The target is a necrosis inducing-like protein of the NPP1 type.

Target sequence: MLSLPHSTDAENSVVVFWDKANFAGNAVQVRRAFMGQTCYNDNVGKPSSITWKNLPTTGRFEGKSKIAFYSERSCKGIVKAWFTTGKDFPTNLALDGLNDNVKSFMLWQINEEPRVYQD

Starting antibody Fv, with heavy chain (HC) and light chain (LC) each numbered sequentially: VH: QITLKESGPTLVKPTQTLTLTCTVSGFSLKYPYDHWIRQPPGKALEWLGVINRAGYTKYNAAFMSRLTITKDNSKNQVVLTMNNMDPVDTATYYCARSDVVRHTFDYWGQGTLVTVSS VL: DIQMTQSPSSLSASVGDRVTITCKASQDIYYDVAWYQQKPGKAPKLLIYDASDRATGVPDRFSGSGYGTDFTFTISSLQPEDIATYFCQQNDPYLYTFGQGTKLEIK

Backbone model:
Amino acid sequence: MLSLPHSTDAENSVVVFWDKANFAGNAVQVRRAFMGQTCYNDNVGKPSSITWKNLPTTGRFEGKSKIAFYSERSCKGIVKAWFTTGKDFPTNLALDGLNDNVKSFMLWQINEEPRVYQD
Amino acid sequence: QITLKESGPTLVKPTQTLTLTCTVSGFSLKYPYDHWIRQPPGKALEWLGVINRAGYTKYNAAFMSRLTITKDNSKNQVVLTMNNMDPVDTATYYCARSDVVRHTFDYWGQGTLVTVSS
Amino acid sequence: DIQMTQSPSSLSASVGDRVTITCKASQDIYYDVAWYQQKPGKAPKLLIYDASDRATGVPDRFSGSGYGTDFTFTISSLQPEDIATYFCQQNDPYLYTFGQGTKLEIK
């Protein structure tokens, strides 16, 4: 008996933007069929910390994928990225130069754009 | 290997303040959320509130005027204070721990029955 | 508030039977459902999270499914030690609600 495919389920993936550091305060949840190298301009308020669940984990960053957060829309400006596989979430975006100023984000699964295999 | 244990009085008179302590031992979660949940006899569980690693709290709106949750990091304790107890507050009180990702109650204390009567 | 409506409220079944319990959410909660087992006098124990994933150490006979508003919990072959009350729960951060429970008995 064949089972349904179990690749990344789009409805299972969520990024949670918290308005206080340390995953506190009010949260904005973004649930999507997150695709690699796609820029998302969702209005996430003024986050100070971020968590995620069930993001794609494989890619070309040492066999892994990353999620990157940007200070400007359309994935421009100051950027910082984290591996999606760990629980080393951004606990305080002020320390990353992004406090209250995340305007877009991208899932990095391949390193064509920007050629940015910077690990 | 996380162990949670509730302690405090088992009998409280109406109008009195209930104070319960949850002592947490074992390995630490990186980003723990500690909850209080109660279950009236024969009834559904009711979530009361939460405190996280950084001390941020949130309470069920139905109870928030009478609830305080605090923590004592030096003793690994989470304390529930509930004012103006009434016989309808008779329940088994549990502490439970969740993590920041799933928000499920993975770890529970044994619970303690608190009876509110004259 | 999201309400979780569970059915049936009680169920009697024989060892080896397939048991199915349902839970309906009052609004779309995606896959954010957990299922718990509670034996008399004991704290609940997490069995299923994210609608379908088994917690560590939970036997394969326990399963869950669903997305959106309608969720199902199944015991594929009932065992004597499965006498308990089973609860669904939506796990929205800071706004947790539980189903009223299904009391399972073995005849």

All structures and binding effects here are predicted from modelled interfaces, not measured.

## HC Y31A

Grafting HC Y31A onto the starting design is predicted to loosen its grip on the target severely. The CDR-H1 tyrosine rests against target F23, F89 and T91, whereas the alanine variant has no reliable bound arrangement. A methyl group is probably too small to cover this aromatic patch. The start remains the current lead.

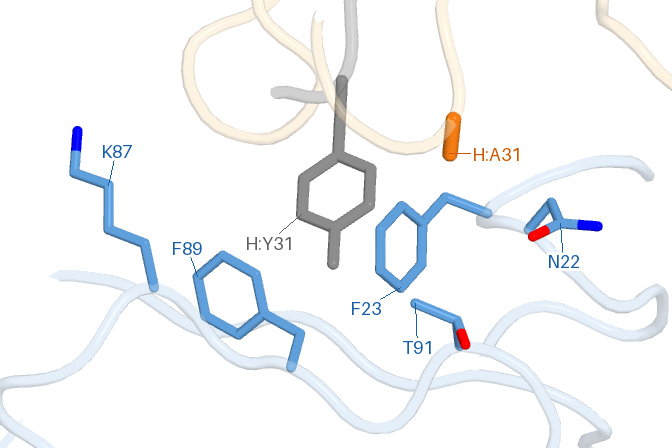
HC Y31A beside target N22, F23, K87, F89 and T91, with the old side chain gray, the new one orange and target residues blue. Only one of the repeated predictions is pictured each time, with dashes for its possible hydrogen bonds; the text follows the consensus of the predictions, so the two can differ.

## LC D53K

Variant LC D53K is predicted to be affinity-preserving. The CDR-L2 aspartate has no lasting contact with the target, and the lysine only grazes target N54, apparently too lightly to matter. The edit is not kept.

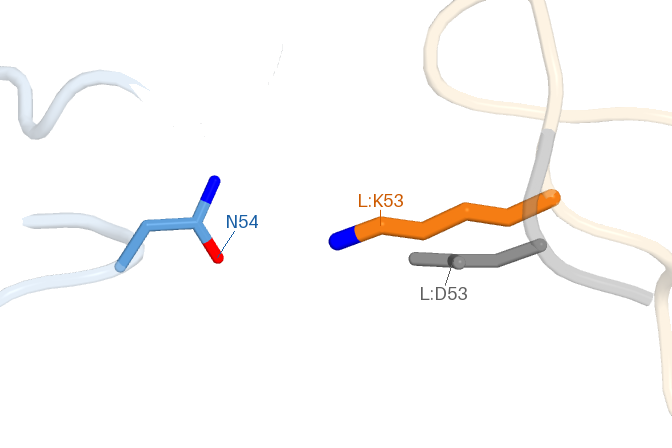
LC D53K beside target N54.

## LC Y30G

The LC Y30G edit is expected to leave this binder far less able to bind the target. The CDR-L1 tyrosine lies against target R31, and with glycine the complex cannot be placed with confidence. Losing an aromatic surface for the arginine is a likely cause, though glycine may also loosen the loop. The tyrosine stays.

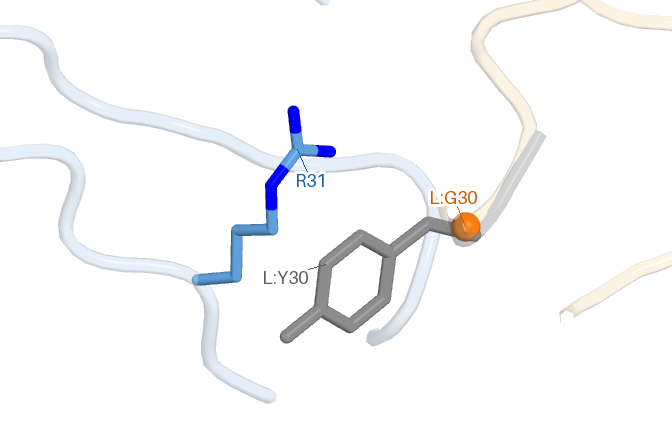
LC Y30G laid onto the starting design's pose, with target R31.

## HC R102Y

The HC R102Y variant probably binds more strongly, as modelled. In CDR-H3, the arginine only brushes target K53, a like charge. Tyrosine settles against that lysine and hydrogen-bonds to target N54, plausibly replacing repulsion with a useful fit.

Elsewhere, HC K30 and Y31 come against target K87, and LC D50 gains a hydrogen bond to target N54. LC Y31 loses its contact with target K53 and its hydrogen bonds to N54 and the N12 backbone. This variant becomes the current lead.

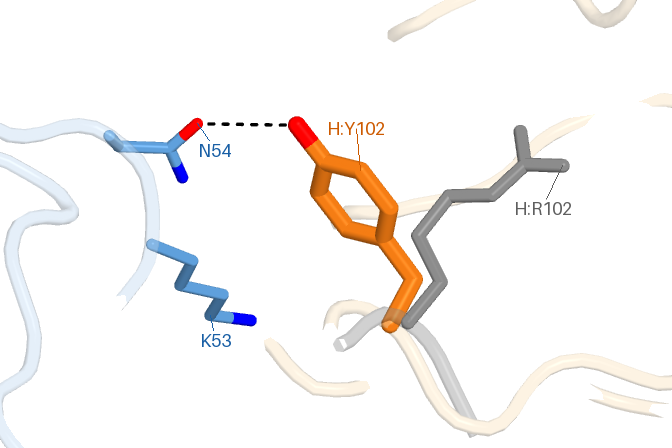
HC R102Y with target K53 and N54.

## HC V101D

With HC V101D in place, predicted binding is far weaker than for the current lead. The CDR-H3 valine nestles among target K53, K87 and F89, while the aspartate variant finds no dependable pose. Despite the nearby positive charges, this spot seems to need a nonpolar group against the ring and the lysines' carbon chains. The valine stays.

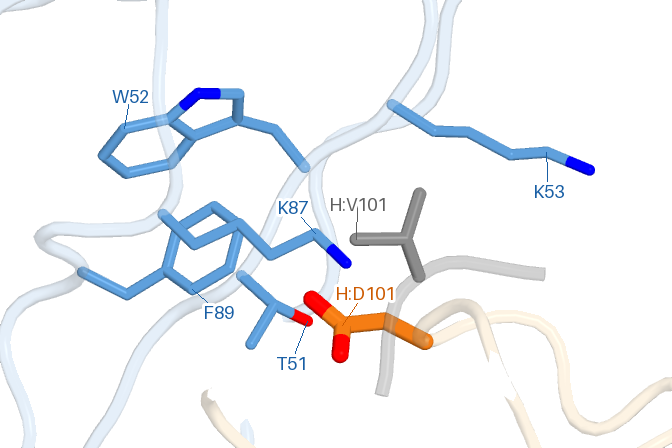
HC V101D laid onto the current lead's pose, with target T51, W52, K53, K87 and F89.

## LC D50N

Grafting LC D50N onto the current lead sharply loosens its computed grip. The CDR-L2 aspartate forms a salt bridge with target K53 and a hydrogen bond with target N54. Asparagine yields no trustworthy complex. Since it is similar in size but neutral, the charge is probably what matters, and the edit is dropped.

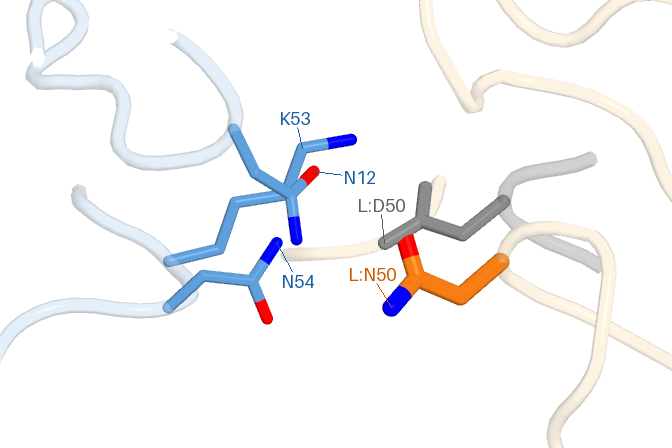
LC D50N with target N12, K53 and N54.

## HC D99N

Variant HC D99N is predicted to be strongly affinity-lowering. The CDR-H3 aspartate pairs with target K87 in a salt bridge, and the neutral amide leaves the binding mode unresolved. This lysine also appears to need an acidic partner. The current lead is unchanged.

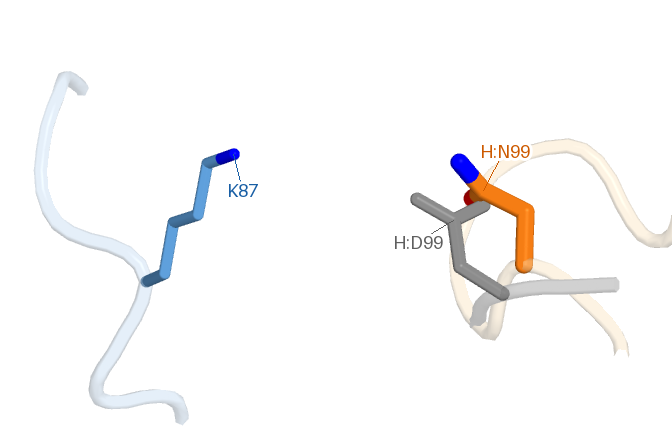
HC D99N with target K87.

## HC Y31H

The HC Y31H edit is expected to leave this binder about as able to bind the target. Tyrosine contacts target F23, K87, F89 and T91. Histidine keeps both phenylalanines, loses T91 and hydrogen-bonds to the K87 backbone, while LC Y94 gains a hydrogen bond to the target F23 backbone. Set beside the alanine result, this suggests that a ring is the important feature. The current lead keeps tyrosine.

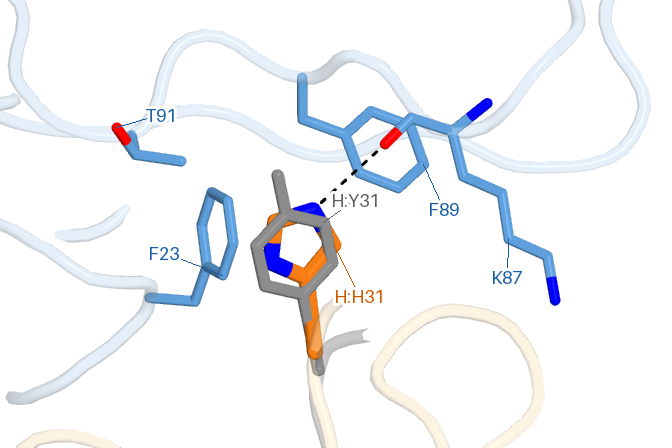
HC Y31H with target F23, K87, F89 and T91.

## LC Y30G with HC Y102 present

The LC Y30G variant of the current lead is modelled as binding much less strongly. The ring that meets target R31 is removed, and again no convincing pose emerges. HC Y102 apparently cannot compensate, so the edit is dropped.

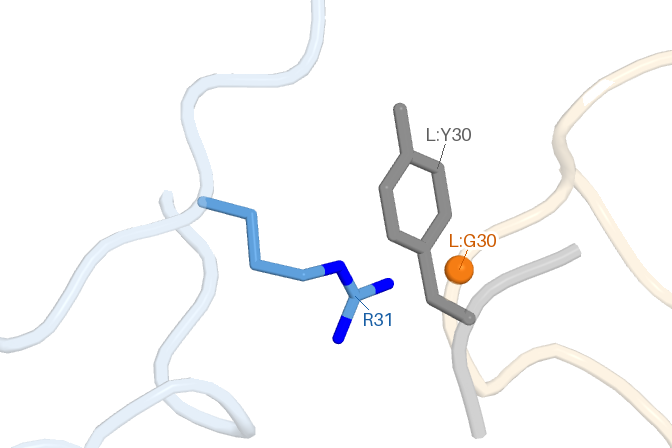
LC Y30G with target R31.

## HC N52L

With HC N52L in place, predicted binding is stronger than for the current lead. This CDR-H2 position trades a hydrogen bond to the target N22 backbone for nonpolar contact with target A24. HC Y56 now reaches target K20 and HC H103 meets target W18, while HC K30 and Y31 ease off target K87 and HC A54 leaves N22.

The gain may come from leucine covering the alanine, from the wider resettling, or both. The current lead now carries HC N52L/R102Y.

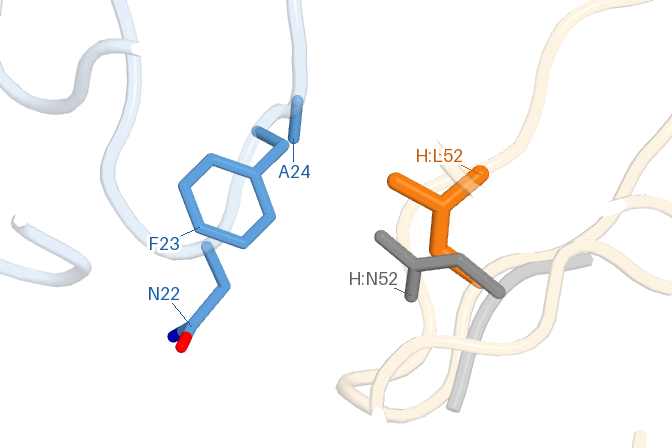
HC N52L with target N22, F23 and A24.

## HC R53F

The HC R53F variant is predicted to bind about as strongly as the current lead. The CDR-H2 arginine has no consistent target partner, whereas phenylalanine leans on target N22 and F23. HC A54 regains N22, but HC H103 loses target W18, so the changes may cancel. The edit is not carried forward.

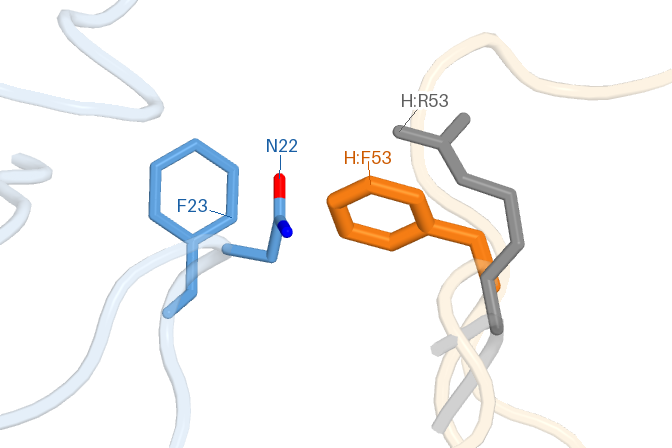
HC R53F with target N22 and F23.

## LC D53K with HC L52 and Y102 present

Grafting LC D53K onto the current lead improves its predicted grip. Where the aspartate makes no stable contact, the lysine hydrogen-bonds to target N54. HC K30 also gains a hydrogen bond to the target K87 backbone.

The same edit is neutral in the starting design, so the HC edits may position the interface to let the lysine reach, though neither is isolated as the cause. This variant becomes the current lead.

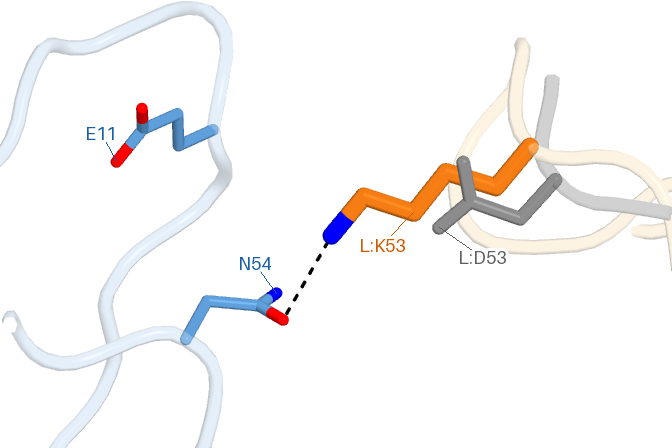
LC D53K with target E11 and N54.

## HC H103S

Variant HC H103S is computed to be affinity-lowering. The CDR-H3 histidine sits against target W18, but serine holds no persistent contact, and HC V100 also loses target F89. Serine is probably too short to reach the tryptophan. The histidine stays.

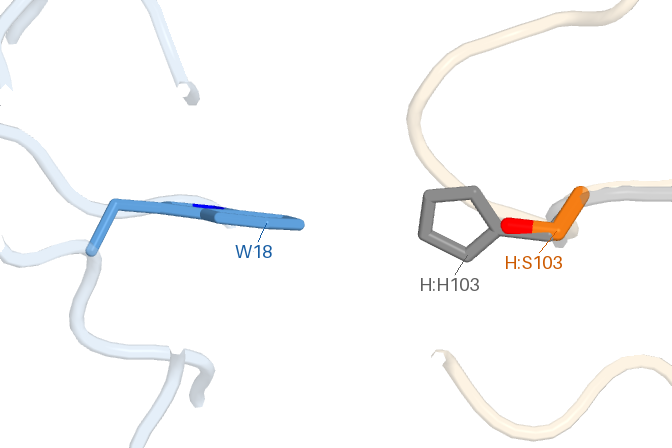
HC H103S with target W18.

## HC H103F

The HC H103F edit is expected to leave this binder roughly as able to bind as the current lead. Phenylalanine preserves the contact with target W18, although HC K30 loses its hydrogen bond to the target K87 backbone. Together with the serine result, this points to ring packing mattering more than histidine's polarity. The edit is not kept.

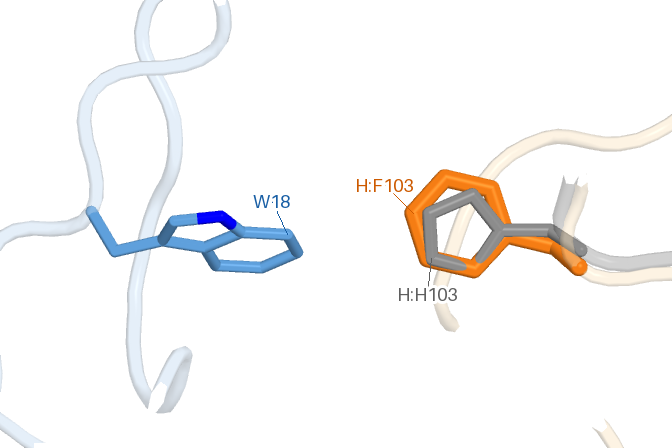
HC H103F with target W18.

## LC D32T

With LC D32T in place, modelled binding is weaker than for the current lead. The CDR-L1 aspartate forms salt bridges with target R31 and K53, while threonine merely skims R31. HC Y102 and LC D50 lose their hydrogen bonds to target N54, and LC D50 loses another to target N12.

LC Y31 regains target K53 and the N12 backbone, but this seemingly does not make up for the missing charge. The aspartate stays.

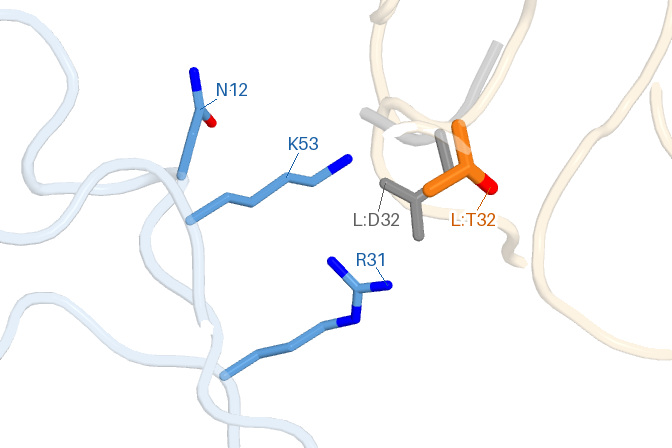
LC D32T with target N12, R31 and K53.

## Best design

The best design carries HC N52L/R102Y and LC D53K. It is predicted to bind far better than the start, with moderate confidence in its modelled interface.

Final sequence: VH: QITLKESGPTLVKPTQTLTLTCTVSGFSLKYPYDHWIRQPPGKALEWLGVILRAGYTKYNAAFMSRLTITKDNSKNQVVLTMNNMDPVDTATYYCARSDVVYHTFDYWGQGTLVTVSS VL: DIQMTQSPSSLSASVGDRVTITCKASQDIYYDVAWYQQKPGKAPKLLIYDASKRATGVPDRFSGSGYGTDFTFTISSLQPEDIATYFCQQNDPYLYTFGQGTKLEIK

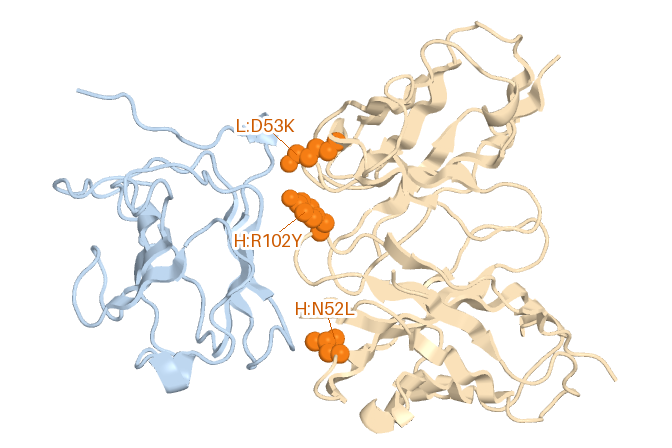
The whole final complex, with the target pale blue, the binder pale orange and the side chains that differ from the start as orange spheres.

## What this target wants

The predictions favor acidic side chains facing the target's basic residues: LC D32 at R31 and K53, LC D50 at K53, and HC D99 at K87. They also favor rings at HC 31 against target F23 and F89, at LC 30 against target R31, and at HC 103 against target W18. Tyrosine or histidine serves at HC 31, and histidine or phenylalanine at HC 103.

Nonpolar side chains are preferred at HC 101, where valine meets target K53 and F89, and at HC 52, where leucine covers target A24. Tyrosine at HC 102 suits target K53 and N54. Lysine at LC 53 helps with both HC edits present, when it can hydrogen-bond to target N54.

The predictions argue against neutralizing those aspartates, cutting the rings down to small residues, or placing an acid at HC 101 simply because target lysines are near.